Q: What chemical problem does this site pose?

A: The target, a helix-turn-helix domain protein from an unclassified Pelotomaculum, presents a polar patch rich in arginines, with acidic residues among them. A binder must repay the cost of stripping water from these groups. Every structure and outcome here is predicted, not measured.

Q: The target sequence is: MPERAILKKHREKLGLTQQQVADIASINIRQYQRFESGERRISGTSFRIGAAIADILELDVHELVYNHTVEAYLKEKKEMERLKNQSEEE

The starting antibody Fv is: VH: QVQLVQSGAEVKKPGASVKVSCKASGYTFTEYYMHWVRQAPGQGLEWMGEIRPKSGTTNYNEKFKSRVTMTRDTSTSTVYMELSSLRSEDTAVYYCAREDHDIYLDLWGQGTTVTVSS VL: DIQMTQSPSSLSASVGDRVTITCRASQGSNNNVAWYQQKPGKAPKLLIYSTSILYTGVPSRFSGSGSGTDFTFTISSLQPEDIATYYCQQMSSKTVTFGQGTKLEIK

The predicted pose of the binder on its target:
């Protein structure tokens, strides 16, 4: 599901208008509407705004600002820790 | 350096058209909306419209919608504003201004004076 | 469209005075009011955005506040270089609107 659809789904589930989300997040309604239309991504805004929107919409910030490069790094880091722990037990 | 540089002054007769250019430099041109704002002599600021350089999508002030066309050329990082069917009341300084992602106009061109006289 | 009614249209004050300029939006305008300074022959210059946030490099004597439809811009201690015309601005979803401006002069 694209980010814009996730934002809209959660906002409507909570019974919030776009204006209400913008007000609570302390951002302009244009800025919020551009996220919900897909013109801009949450990952391209300040961390403060991204976190605020995630909190308001009851979203996991990691799902909202997904980055496959970070995910790949964390998977590799976990594998390296697993291998290291195996060698120390043996 | 981050800047917007506009084309030079224009003198036009009523009924003509004018096309003003605004060249962006020092930043990623397609990441920011561009606005056009004009100011008649001794008057306040009047918003004319905006363009999204990435897509070319425009949004015009209803007052100018029938006469204004905004375009861009991403290869030269330039936006254009063309105003047709000029009248004497279109005499003004025309500014381009960049909209920052937090929705404010943080970077302005130097202005282009357009004089419409018979 | 949202109209921005700015007052006063002109103002004369002494160096060191506290100066207050107001804007009223015709409809609720939250957290999207900006204030610009324009000196004769020059482009406008952003001072304040998001109602109260000082743009980088702007002196701390400038401030903004407000909510709903009523917004204020304040110069805490007027300086000679503050001679200019000041504009408020808001952006709704489809329009951008400026106040008519306040011309500030120093006695």
């Amino acid at each position: 599901m694209p980010e814009r659809a996730i934002l809209k789904k959660h906002r409507e589930k909570l019974g919030l208008t776009q204006q209400q989300v913008a007000d609570i997040a302390s951002i302009n309604i244009r800025q919020y509407q551009r996220f919900e239309s897909g013109e801009r991504r949450i990952s391209g805004t300040s961390f403060r705004i991204g976190a605020a929107i995630a909190d308001i919409l009851e979203l996991d910030v990691h799902e909202l600002v997904y980055n496959h490069t970070v995910e790949a790094y964390l998977k590799e880091k976990k594998e390296m820790e697993r291998l290291k722990n195996q060698s120390e037990e043996e | 350096q981050v800047q917007l540089v506009q084309s030079g002054a224009e003198v036009k007769k009523p009924g003509a058209s004018v096309k003003v250019s605004c060249k962006a430099s020092g930043y990623t041109f397609t990441e920011y909306y561009m606005h056009w704002v004009r100011q008649a002599p001794g008057q306040g600021l009047e918003w004319m419209g905006e363009i999204r350089p990435k897509s070319g999508t425009t949004n015009y002030n209803e007052k100018f919608k029938s006469r204004v066309t905004m375009t861009r050329d991403t290869s030269t990082s330039t936006v254009y504003m063309e105003l047709s069917s000029l009248r004497s009341e279109d005499t003004a300084v025309y500014y381009c201004a960049r909209e920052d992602h937090d929705i404010y106009l943080d970077l302005w061109g130097q202005g282009t004076t357009v004089t419409v006289s018979s | 469209d949202i109209q921005m009614t700015q007052s006063p249209s002109s103002l004369s004050a002494s160096v060191g005075d506290r100066v207050t300029i107001t804007c009223r939006a015709s409809q609720g305008s939250n957290n999207n009011v900006a204030w610009y300074q324009q000196k004769p022959g020059k482009a406008p210059k952003l001072l304040i955005y998001s109602t109260s946030i000082l743009y980088t490099g702007v002196p701390s004597r400038f401030s903004g506040s407000g909510s709903g439809t009523d917004f204020t811009f304040t110069i805490s201690s007027l300086q000679p270089e503050d001679i200019a015309t000041y504009y408020c601005q808001q952006m709704s979803s489809k329009t951008v609107t400026f106040g008519q401006g306040t011309k500030l002069e120093i006695k």

How are residues labelled?

A: H: and L: mark the binder's heavy and light chains, each numbered sequentially. Target residues have no prefix.

Q: What comes of H:His101→Pro + L:Asn30→Ser + L:Val96→Ala?

A: This design outperforms the start in silico and becomes the running best. In CDR-H3, proline still rests against Arg40, but the backbone hydrogen bond moves from Arg40 to Gln31. Neighbouring H:Asp102 leaves Gln31 to engage Arg40 and Thr45. L:Ser30 gives up asparagine's contact with Asp23, and L:Ala96 remains peripheral. Proline may brace the loop, though its effect is not isolated.

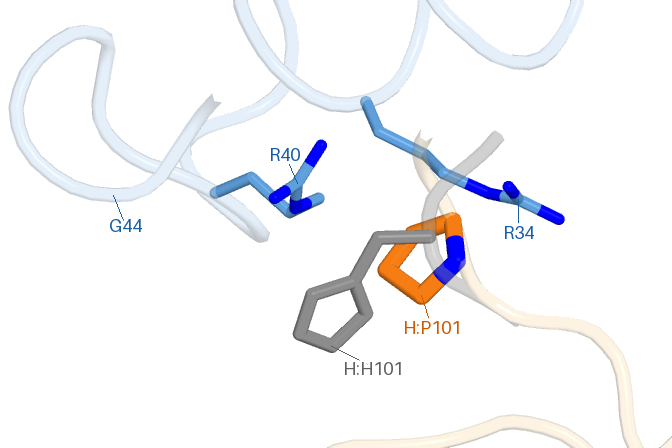
H:His101→Pro near Arg34, Arg40 and Gly44, with the old side chain gray, the new one orange and target residues blue. The close-ups each come from a single predicted structure, whose polar contacts are dashed; the text follows the consensus of the predictions, so the two can differ.

Q: And H:Glu99→Val + L:Met91→Asp + L:Ala96→Ile?

A: It comes out far behind in the prediction, with no reliable placement. Valine cannot keep H:Glu99's salt bridge to Arg34, aspartate puts charge where methionine lay against Asn28, and isoleucine adds bulk near Arg30. Any could contribute.

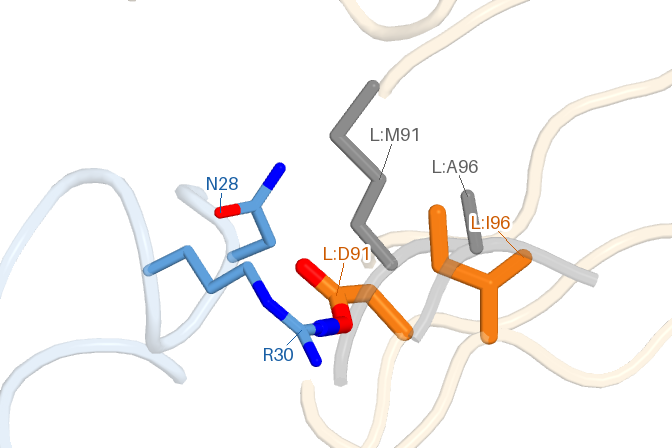
L:Met91→Asp + L:Ala96→Ile beside Asn28 and Arg30.

Q: What about L:Ser29→Asn + L:Asn32→Gln + L:Met91→Trp?

A: The prediction is about level, so the running best stays. L:Asn29 makes a backbone hydrogen bond to Gln19, while L:Gln32 loses the bond to Ser26's backbone. Tryptophan reaches Arg30 as well as Asn28. Arg30 gains a salt bridge with H:Glu99 but loses backbone bonds from L:Ser92 and L:Thr95, so gains and losses may cancel.

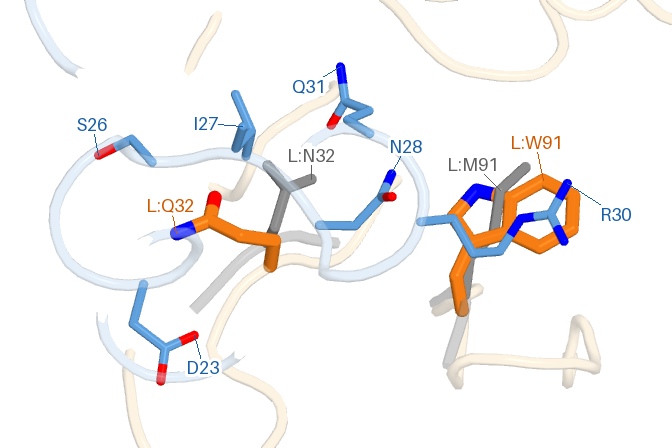
L:Asn32→Gln + L:Met91→Trp with Ser26, Ile27, Asn28 and Arg30.

Q: How does H:Asp102→Glu + H:Tyr104→Trp + L:Ser93→Gly fare?

A: The calculation heavily disfavors it and finds no convincing complex. H:Asp102 had paired with Arg40, hydrogen-bonded to Thr45 and Ser46's backbone, and touched Ile49. Glutamate keeps the charge but may overreach. Glycine also removes L:Ser93's bond to Gln33, and tryptophan enlarges a residue only grazing Asn28.

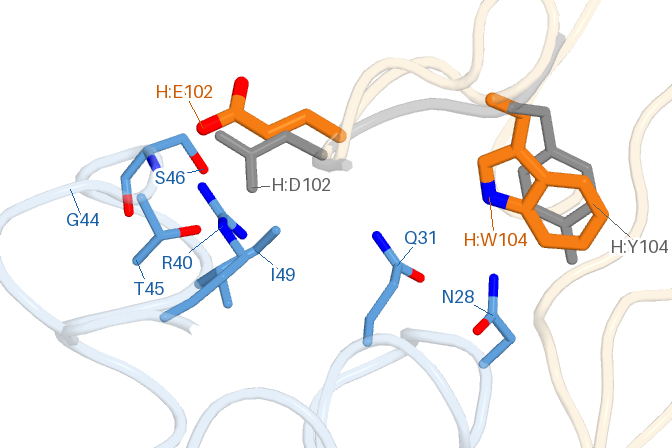
H:Asp102→Glu + H:Tyr104→Trp, overlaid on the earlier pose, near Asn28, Arg40, Thr45 and Ser46.

Q: What does L:Asn32→Gln do alone?

A: The modelled interaction gets weaker. This CDR-L1 residue still lies along Ile27 and Asn28, but touches Ser26 without hydrogen-bonding to its backbone, and L:Ser93's bond to Gln33 goes too. The longer amide seems to fit less well in this setting.

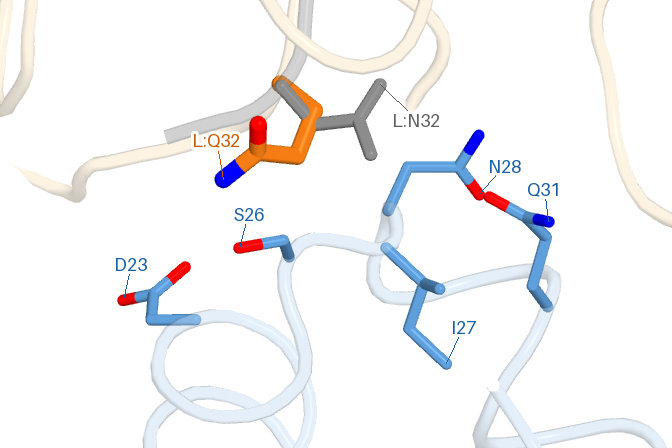
L:Asn32→Gln beside Ser26, Ile27 and Asn28.

Q: And H:Pro101→Ala + L:Asn31→Gln + L:Ser92→Val?

A: By the model, it is far less likely to bind, and its position is unresolved. The replaced residues had met Gln31 and Arg40, Asp23, and Arg30, respectively. Alanine may loosen CDR-H3, or branched valine may disturb the CDR-L3 backbone that bonded to Arg30.

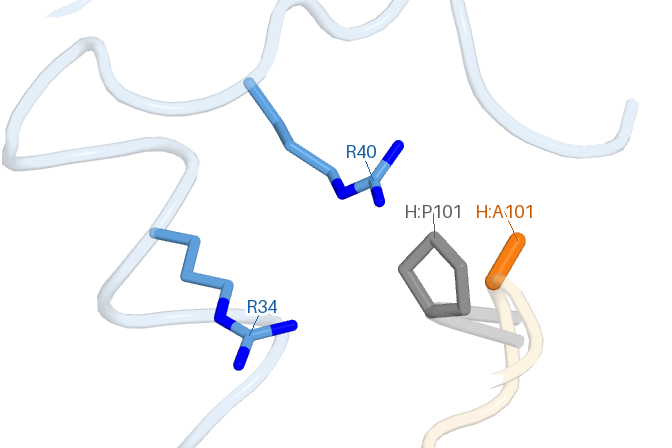
H:Pro101→Ala near Arg34 and Arg40.

Q: What happens with H:Asp102→Ala?

A: It underperforms severely in silico. A methyl group replaces the carboxylate that linked Arg40, Thr45 and Ser46, and this alone leaves no trustworthy docking. The aspartate appears to anchor the interface.

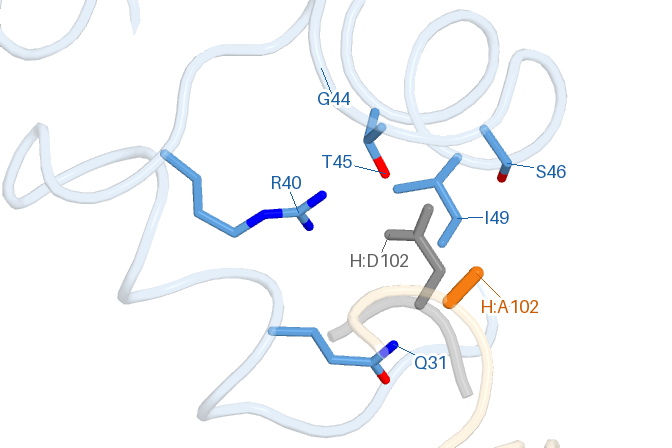
H:Asp102→Ala, overlaid on the earlier pose, among Arg40, Thr45, Ser46 and Ile49.

Q: And H:Asn59→Asp + H:Asp102→Asn + L:Thr95→Val?

A: This falls far behind in the prediction, without a credible binding mode. Asparagine keeps aspartate's size but cannot form its salt bridge to Arg40, a plausible cause. However, the other mutations both sit near Arg30, where L:Thr95 made a backbone bond, and may share responsibility.

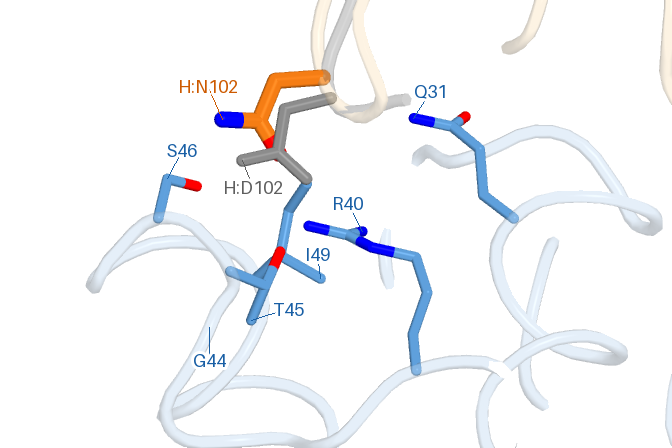
H:Asp102→Asn, overlaid on the earlier pose, facing Arg40, Thr45 and Ser46.

Q: What about H:Tyr104→Asp + L:Asn32→Gln + L:Ile53→Tyr?

A: The calculation favors it, making it the running best. In CDR-L2, tyrosine keeps isoleucine's contact with Arg48 and adds a hydrogen bond. H:Asp104 only skims Asn28, as its predecessor did, and L:Gln32 again loses the Ser26 backbone bond. Since glutamine alone was disfavored, the gain probably comes from one or both companions.

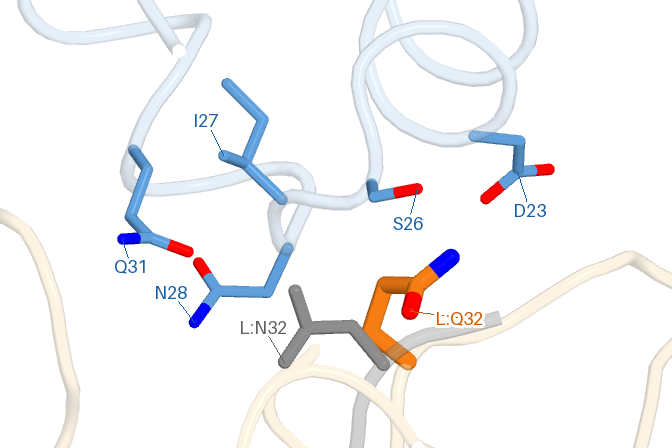
L:Asn32→Gln alongside Ser26, Ile27 and Asn28.

Q: How about H:Tyr33→Asp + L:Asn31→Arg + L:Thr95→Trp?

A: The design underperforms the running best in silico. H:Asp33 forms salt bridges with Arg30 and Arg34, and L:Arg31 with Asp23. Yet tyrosine's ring contacts with Arg34 and Glu39 vanish, and its hydrogen bond to Glu39 gives way to neighbouring negative charges. L:Thr95's and L:Ser92's backbone bonds to Arg30 also go. The new ion pairs apparently cannot cover these costs.

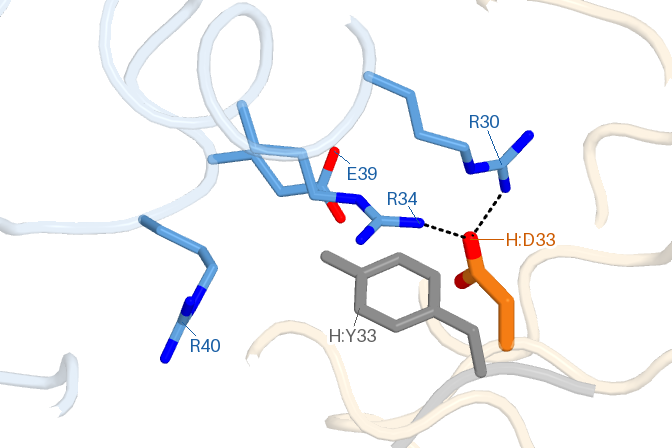
H:Tyr33→Asp among Arg30, Arg34, Glu39 and Arg40.

Q: And H:Glu50→Asn?

A: The modelled interaction gets much weaker. This CDR-H2 glutamate bridged Arg30 and Arg34, whereas the shorter, neutral asparagine scarcely reaches Arg30. H:Glu99 picks up Arg30, but that seems an inadequate substitute.

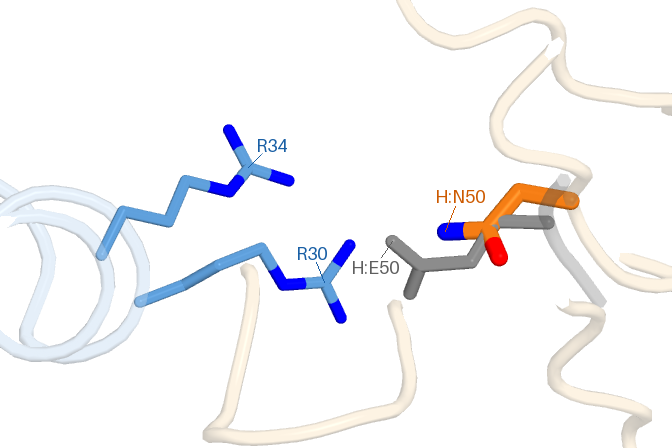
H:Glu50→Asn facing Arg30 and Arg34.

Q: What follows from H:Tyr33→Asn + H:Glu50→Pro + L:Ser92→Ile?

A: It is strongly disfavored by the calculation, which cannot place it with confidence. The ring against Arg34 and Glu39 is gone, and a residue whose backbone bonded to Arg30 becomes bulkier. Losing H:Glu50's salt bridges might suffice, judging from the asparagine substitution there.

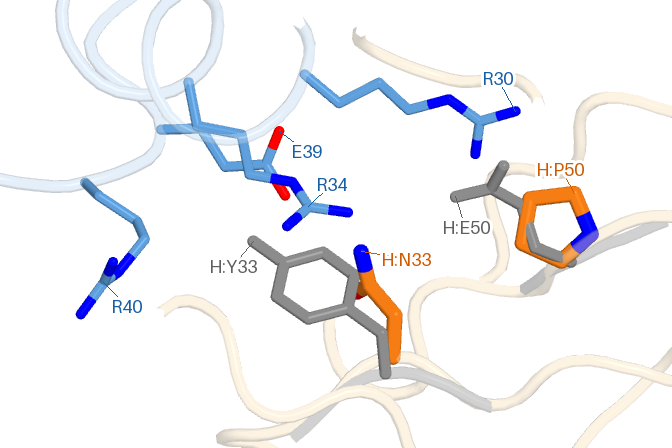
H:Tyr33→Asn + H:Glu50→Pro, overlaid on the earlier pose, near Arg30, Arg34 and Glu39.

Q: And H:Asp102→Ser + L:Ser30→Thr + L:Ser50→Gly?

A: Binding is much less likely, by the model, and no dependable arrangement emerges. Serine lacks aspartate's charge for Arg40, echoing the alanine result. The light-chain mutations may add to this: L:Ser30 had come to bond with Gln19 and Asp23, and L:Ser50 with Ser26's backbone.

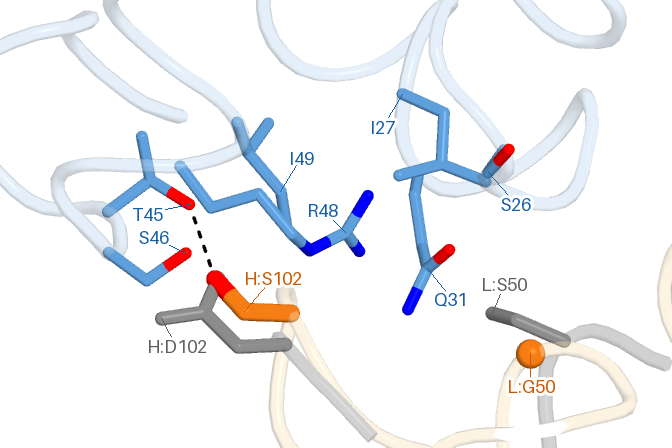
H:Asp102→Ser + L:Ser50→Gly with Ser26, Thr45, Ser46 and Ile49.

Q: What about H:Pro101→Asn + H:Ile103→Val + L:Tyr53→Ile?

A: It comes out behind in the prediction. Asparagine preserves proline's contacts with Gln31 and Arg40, and valine, like isoleucine, just brushes Gln31. The visible loss is at Arg48, where L:Ile53 makes no hydrogen bond and little contact. That supports a role for tyrosine, although a looser CDR-H3 could also matter.

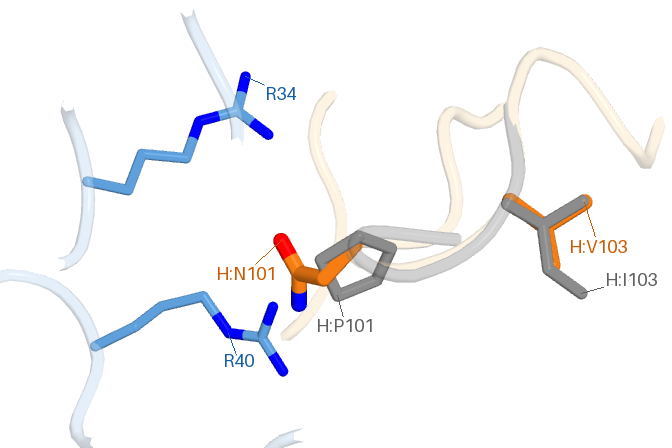
H:Pro101→Asn + H:Ile103→Val near Arg34 and Arg40.

Q: And L:Met91→Trp alone?

A: The modelled interaction gets stronger, and this becomes the running best. Methionine had only marginal contact with Asn28, Ile29 and Arg30; tryptophan lies against Asn28 and Arg30, its broad ring plausibly suiting their flat side-chain ends. H:Glu99 regains Arg30, H:Ile103's backbone bonds to Gln31, and L:Tyr53 reaches Ser26, though L:Ser92 and L:Thr95 lose their Arg30 bonds. Tryptophan's earlier, level result came with different neighbours, which may have masked a benefit.

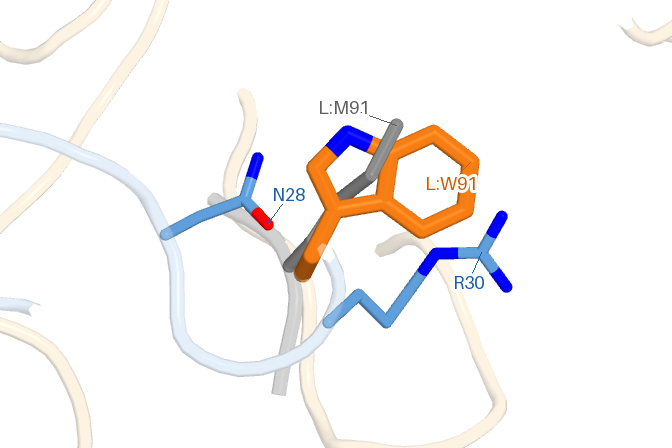
L:Met91→Trp against Asn28 and Arg30.

Q: Which design is best overall?

A: This last one, which far outperforms the start in silico and has a confidently predicted interface. It carries H:Pro101, H:Asp104, L:Ser30, L:Gln32, L:Tyr53, L:Trp91 and L:Ala96.

Its sequence is: VH: QVQLVQSGAEVKKPGASVKVSCKASGYTFTEYYMHWVRQAPGQGLEWMGEIRPKSGTTNYNEKFKSRVTMTRDTSTSTVYMELSSLRSEDTAVYYCAREDPDIDLDLWGQGTTVTVSS VL: DIQMTQSPSSLSASVGDRVTITCRASQGSSNQVAWYQQKPGKAPKLLIYSTSYLYTGVPSRFSGSGSGTDFTFTISSLQPEDIATYYCQQWSSKTATFGQGTKLEIK

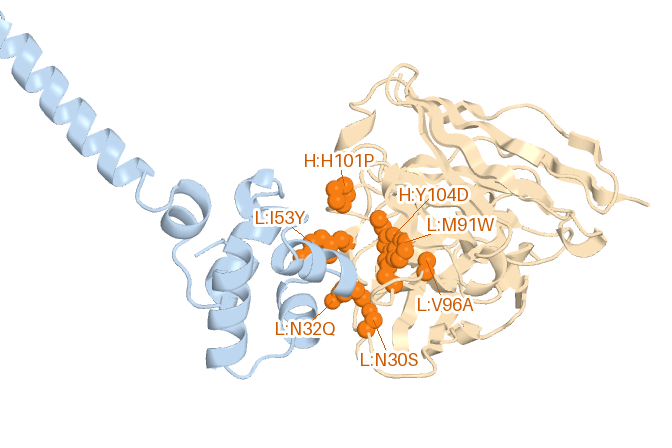
The final complex, with the target pale blue, the binder pale orange and side chains differing from the start as orange spheres.

Q: What does this target want from a binder?

A: The predictions favor precisely placed acids: H:Asp102 for Arg40, Thr45 and Ser46, and H:Glu50, alongside H:Glu99, for Arg30 and Arg34. They also favor aromatic rings beside arginines, most clearly L:Trp91 at Arg30 and, with evidence only from combined mutations, L:Tyr53 at Arg48 and H:Tyr33 at Arg34 and Glu39. H:Pro101 may help shape its loop, while L:Gln32 is carried along without demonstrated benefit.

They disfavor removing those acids, and every design replacing H:Asp102 falls far behind, even with glutamate. They also caution against placing an acid beside Glu39, or assuming that added salt bridges repay lost packing and hydrogen bonds.